Engineer: The binder covers a mostly helical surface of replication termination factor 2 from Polyphaga, where hydrophobic side chains lie among charged ones.

The target's sequence is: MGCDGGTIPRRNELVKVKQKPETKDHTSHLIFQWRYCNLSQQLLQRPIVTCGLGKLYNKSAIIEAMINKESLPNHIKTLKDVLDLNLTRNPEFREDAIMRIEISPYICPVTGLEMSGKFRFVALWSCGCVFAERALKNVEMKACPKCQKCFDKSDILELNPDFSAEETMKERMEVRKRRKKSAKRVIKKK

The starting 63-residue minibinder is: SLSSRIRRLERYIAMLERENAAGPDDDLEDMIEDLKRFLPLLYRRRAMMRMMQGLNGHHHHHN

The two are predicted to dock like this:
Amino acid sequence: MGCDGGTIPRRNELVKVKQKPETKDHTSHLIFQWRYCNLSQQLLQRPIVTCGLGKLYNKSAIIEAMINKESLPNHIKTLKDVLDLNLTRNPEFREDAIMRIEISPYICPVTGLEMSGKFRFVALWSCGCVFAERALKNVEMKACPKCQKCFDKSDILELNPDFSAEETMKERMEVRKRRKKSAKRVIKKK
Amino acid sequence: SLSSRIRRLERYIAMLERENAAGPDDDLEDMIEDLKRFLPLLYRRRAMMRMMQGLNGHHHHHN
């Protein structure tokens, strides 16, 4: 058994799938949250962005909504309200229609865990890199494990969080908007 | 189509640039910059699609 066959993706079947069967409705919700754009309901395709509430979008869908004056979530007014994600491709992912849903196209580059909703994932607002939450367990880590840009704890954004986190996420989103505006005024004067 | 999406985005950027010229605004300038960084991604995607269509057409058309 094991995860041994070069091109055969069997490494995860013992750990992820066998922990607990989920209800059909809950599984469909997770697939939607992690595989589909929250705005257009199309499959996620890079460039992918997140908002301050941790929802995932195709950047093209956000831009097209702006161009066509279509409804956007209240907290997204400009492209400054979203973060371009630097995702790590899953080498076991194939574009095959048959296997597309069962294997996540993205993984944590540190742990190899799939970005599927079974594990908490976070983005660093400072650089856009995405990891399983456990990859950043050391609170004193000050540099992104993928791109080496400095960050602090306030830069950590949970993706697709539980609804109970919404108020905290909104507060942190407002703090980030103010910090970004202040930094921009100091640096940018055309 | 991808070409029409590109044209709509180009026109939108031009509109924002005219608005910024009439009344400079930092938030508007940021928006323009972000869109201009996105636009090359669409150009590359279009070029790749055209190259693959040309290869398929060459490979499959002999009559």

How do they meet?

Analyst: Binder helix 1 lies against the target's Glu64 and Ile67, while helix 2 covers Pro47, Ile63 and Leu79 and reaches Lys80. All structures and outcomes here are computed predictions, not measurements.

Engineer: In helix 2, Asp30 rests against the target's Lys80 and forms a salt bridge with it. Imagine a mutant differing only by Asp30Pro. How would its affinity compare?

Analyst: Its predicted affinity is far lower, and no reliable binding pose emerges. Proline removes the charge and probably disrupts the helix too.

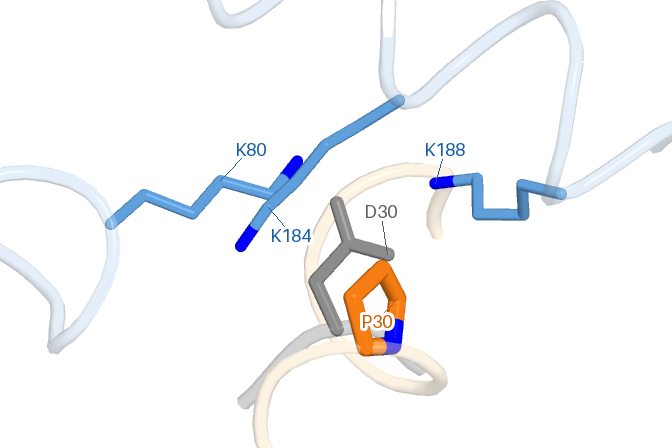
Asp30Pro, with the old side chain gray, the new one orange, and target residues Lys80, Lys184 and Lys188 blue. These views use one predicted model apiece and draw its polar contacts as dashes; the text goes by what most predictions agree on, which may be fewer bonds.

Engineer: The binder's Asp27 also pairs with Lys80, and its Leu35 sits on the target's Ile63 and Leu79. How does Asp27Asn with Leu35Arg fare?

Analyst: Far worse in the prediction, with its placement uncertain. Putting a charge on a hydrophobic patch is a plausible cause, but the lost salt bridge could also matter.

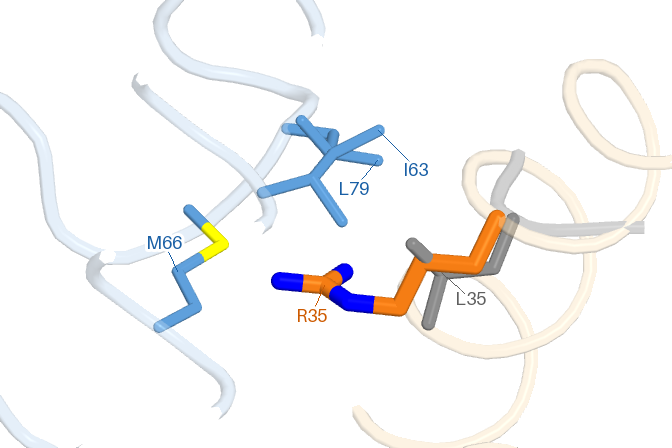
Leu35Arg, laid onto the earlier design's pose, with target residues Ile63, Met66 and Leu79.

Engineer: Tyr12, in helix 1, leans on the target's Ile67. Does Tyr12Met bind less well than the current lead?

Analyst: Yes, it is predicted to bind much less well, with no dependable pose. Flexible methionine may be a poor substitute for the ring's broad, rigid face.

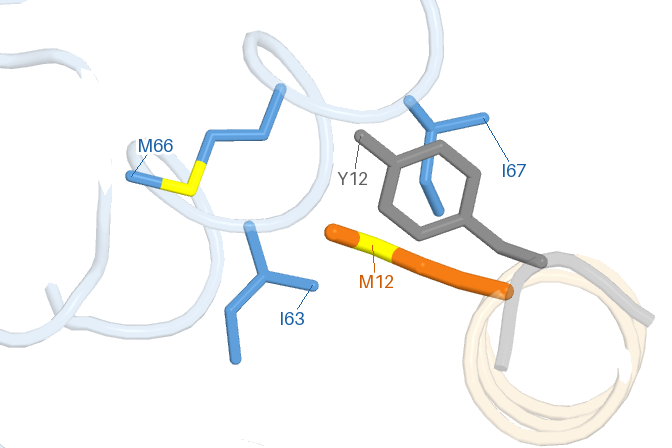
Tyr12Met with target residues Ile63, Met66 and Ile67.

Engineer: Glu33, in helix 2, has no lasting target contact. Does Glu33Gln improve binding?

Analyst: No, it is predicted to be roughly neutral. Glutamine makes no steady contact either, so this charge seems dispensable. The starting design remains the current lead.

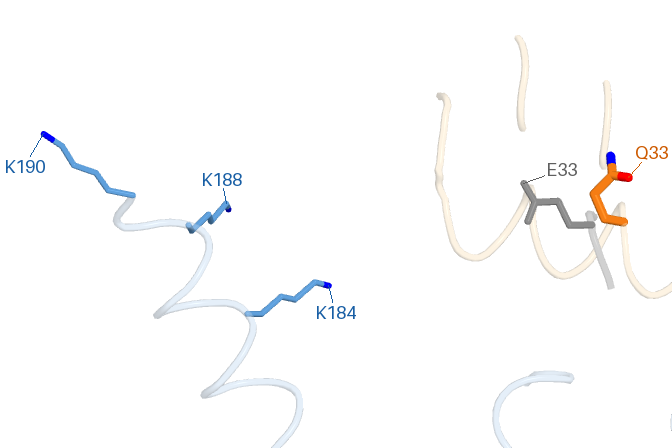
Glu33Gln with target residues Lys184, Lys188 and Lys190.

Engineer: In helix 2, Met31 touches the target's Met66, Thr78 and Leu79, while Phe38 covers Pro47, Lys59, Ser60 and Ile63. In which direction do Met31Gln and Phe38His together push binding?

Analyst: Upward in the prediction, making this the current lead. Gln31 touches Thr78 and hydrogen-bonds to Leu79's backbone, while His38 keeps the ring's contacts except Ser60. The binder's Asp34 takes over the Lys80 salt bridge from Asp30. The new hydrogen bond may help anchor the helix, but neither mutation can be credited alone.

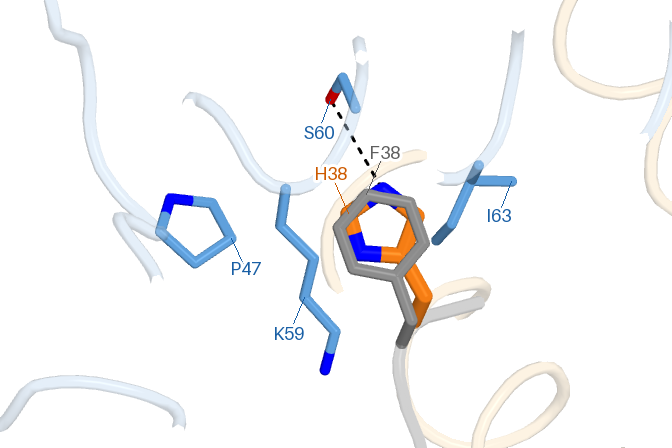
Phe38His with target residues Pro47, Lys59, Ser60 and Ile63.

Engineer: The binder's Asp30 now touches the target's Lys80 and pairs with Lys184, and Leu35 still covers Ile63 and Leu79. Suppose Asp30Glu and Leu35Ile are added. How would affinity compare?

Analyst: Computed affinity is far lower. Glu30 pairs with both lysines and Asp27 with Lys80, but Ile35 loses Ile63, and Gln31's hydrogen bond and Asp34's salt bridge disappear. The new charge pairs apparently cannot offset a poorer fit, though either mutation could be responsible.

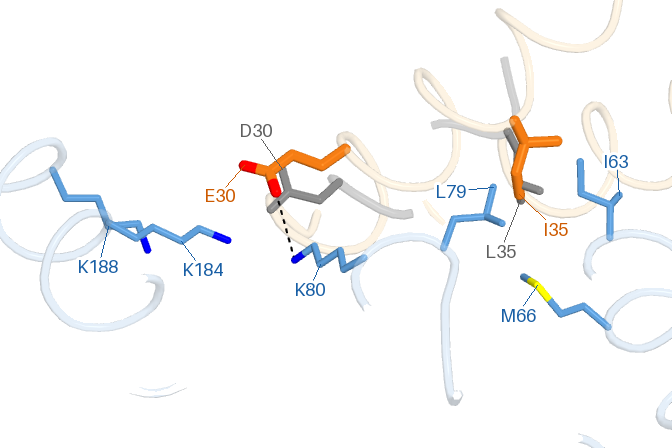
Asp30Glu and Leu35Ile with target residues Ile63, Leu79, Lys80 and Lys184.

Engineer: Leu9, in helix 1, rests on the target's Ile67. Briefly, how does Leu9Tyr fare against the current lead?

Analyst: It is predicted to fare far worse, without a convincing pose. The larger ring and its hydroxyl may not fit where leucine does.

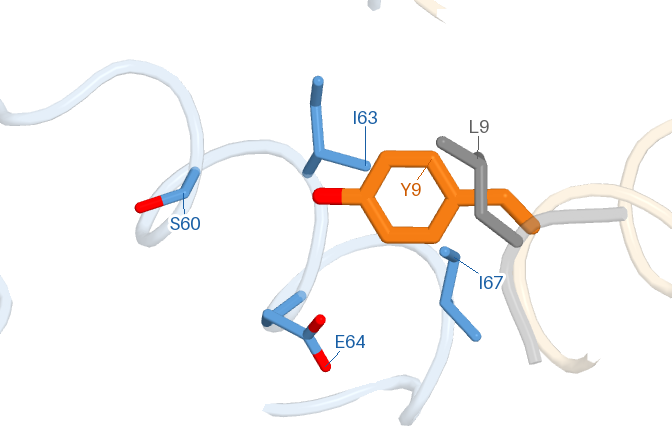
Leu9Tyr with target residues Ser60, Ile63, Glu64 and Ile67.

Engineer: Its neighbour Arg8 forms a salt bridge with the target's Glu64. Does Arg8Pro bind less well?

Analyst: Yes, modelled binding is weaker. Pro8 only grazes Ile67. In helix 2, Gln31's hydrogen bond goes, and Asp27 takes Lys80 from Asp34, which pairs with the target's Lys59 near the like-charged Asp84. Losing the Glu64 bridge probably hurts, and proline may also strain helix 1.

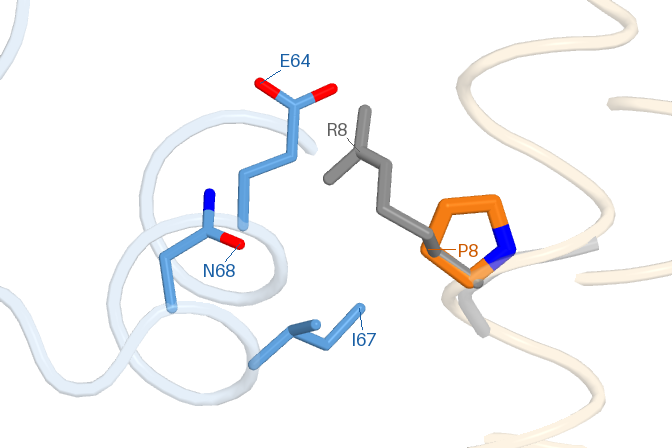
Arg8Pro with target residues Glu64, Ile67 and Asn68.

Engineer: Arg45, in helix 2, hydrogen-bonds to the backbone of the target's Arg46. Does Arg45Glu improve binding?

Analyst: No, predicted binding is about the same, and the current lead stays. Glu45 has no steady target contact, suggesting that the hydrogen bond is not essential.

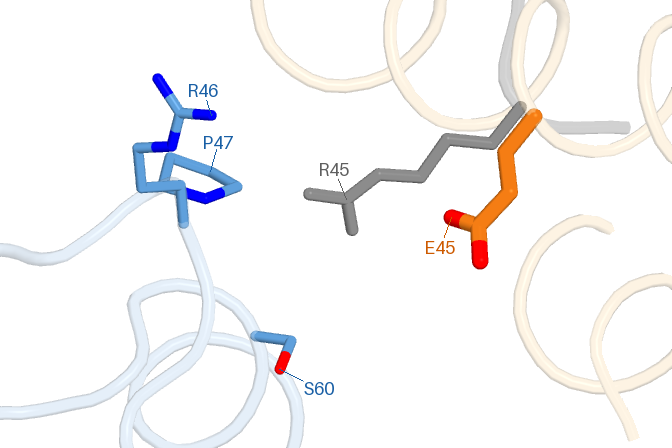
Arg45Glu with target residues Arg46, Pro47 and Ser60.

Engineer: Which way does Arg45Met, replacing that same hydrogen-bonding arginine, push binding?

Analyst: Sharply downward in the prediction. Met45 also lacks a steady contact. The binder's Asp27 gains Lys80, while Gln31's hydrogen bond and Asp34's salt bridge are lost. Those distant losses may matter, but since glutamate is tolerated, the contacts at position 45 do not explain the drop.

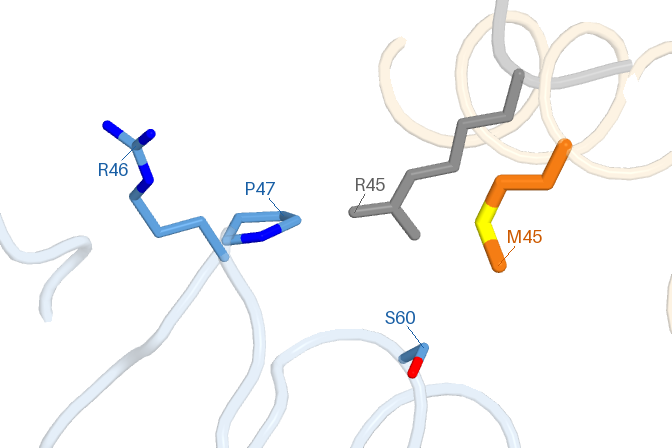
Arg45Met with target residues Arg46, Pro47 and Ser60.

Engineer: Asp34, in helix 2, touches the target's Leu79 and pairs with Lys80. Picture the current lead with only Asp34Glu changed. How would affinity compare?

Analyst: Predicted affinity is higher, and this becomes the current lead. Glu34 stays on Leu79, Asp27 takes over the Lys80 bridge, and Asp30 no longer rests against that lysine. The longer side chain may suit the spacing better, though the contacts offer no clear explanation.

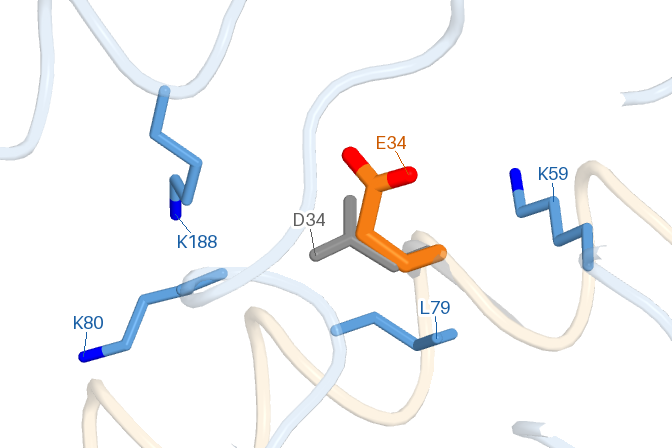
Asp34Glu with target residues Lys59, Leu79, Lys80 and Lys188.

Engineer: Back at the binder's Arg8, which pairs with the target's Glu64, how does Arg8Val fare?

Analyst: It is predicted to fare worse. Val8 settles against the target's Ile67, but cannot form the salt bridge. With proline also falling short, the likely lesson is that this position benefits from a positive charge reaching Glu64.

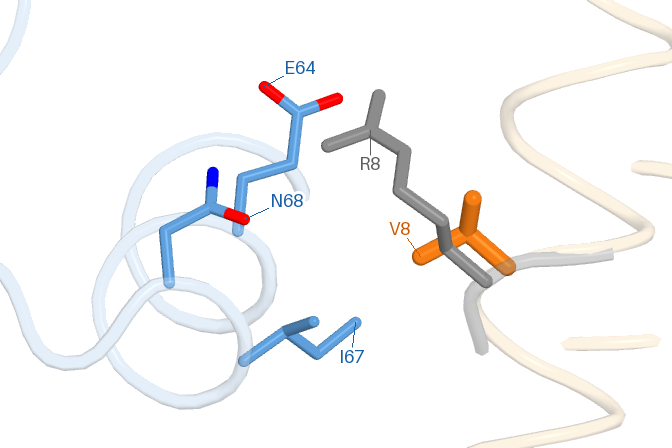
Arg8Val with target residues Glu64, Ile67 and Asn68.

Engineer: Asp26, in helix 2, just brushes the target's Lys184. Does Asp26Ala bind less well?

Analyst: No, it is expected to bind about as well, and the current lead is unchanged. Alanine makes no lasting contact, so that glancing touch probably contributes little.

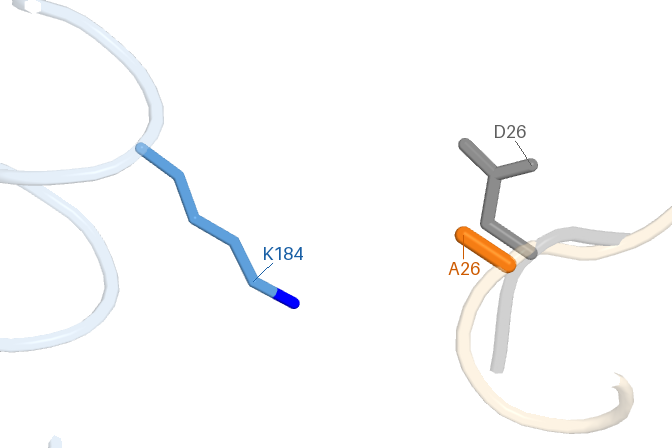
Asp26Ala with target residue Lys184.

Engineer: Arg5, in helix 1, pairs with the target's Glu64 in the starting design but hardly reaches it in the current lead. Does Arg5Phe improve binding?

Analyst: Yes, predicted binding improves, and the mutation is carried forward. Phe5 lies across the target's Ser60, Ile63 and Glu64. The binder's Leu9 now reaches Ile63, and His38 hydrogen-bonds to Ser60. The ring seems to replace a marginal polar contact with broader packing.

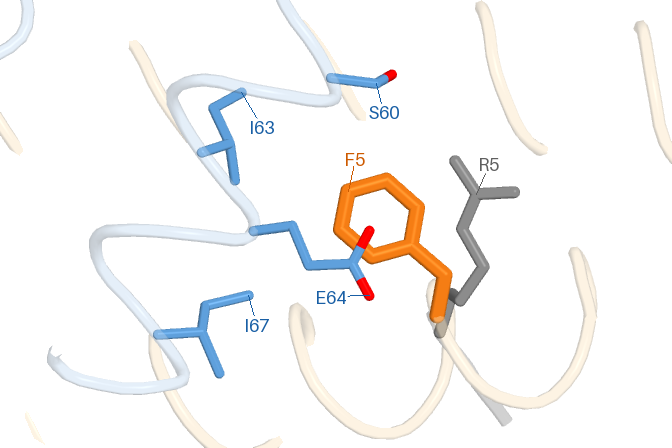
Arg5Phe with target residues Ser60, Ile63, Glu64 and Ile67.

Engineer: Tyr43 and Arg50, in helix 2, have no steady partners on the target. In which direction do Tyr43Arg and Arg50Trp push binding?

Analyst: Predicted binding stays about where it is, so neither is kept. The new side chains do not engage the target either, probably because they lie outside the interface.

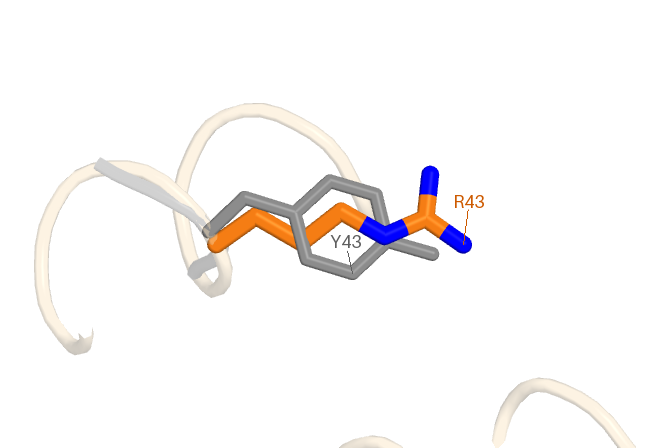
Tyr43Arg, with no target residue close enough to be drawn.

Engineer: Which design comes out best overall?

Analyst: The one carrying Arg5Phe, Met31Gln, Asp34Glu and Phe38His. It is predicted to bind far better than the start, with a confidently modelled interface.

Its sequence is: SLSSFIRRLERYIAMLERENAAGPDDDLEDQIEELKRHLPLLYRRRAMMRMMQGLNGHHHHHN

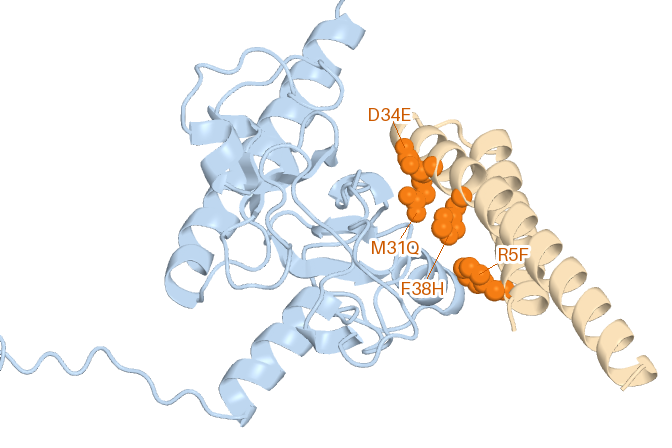
The final complex, with the target pale blue, the binder pale orange, and side chains that differ from the start as orange spheres.

Engineer: What does this target want from a binder?

Analyst: The predictions favor well-fitted hydrophobic side chains over the target's Ile63, Ile67 and Leu79: aromatic rings at binder positions 5 and 12, and leucines at 9 and 35. Alongside these, they favor Gln31 and His38 as a pair, with glutamine bonding to Leu79's backbone and histidine lying by Pro47 and Ser60.

Around that core, they favor complementary charges. The binder's Arg8 meets the target's Glu64, Asp27 and Asp30 face the Lys80 and Lys184 patch, and Glu34 pairs with Lys59 in the final model, despite the target's nearby Asp84.

They disfavor proline at 8 or 30, valine at 8, tyrosine at 9, and methionine at 12 or 45. Replacing Leu35 also looks risky, although both such mutants carry a second mutation. The substitutions at 26, 33, 43 and 50 make little predicted difference.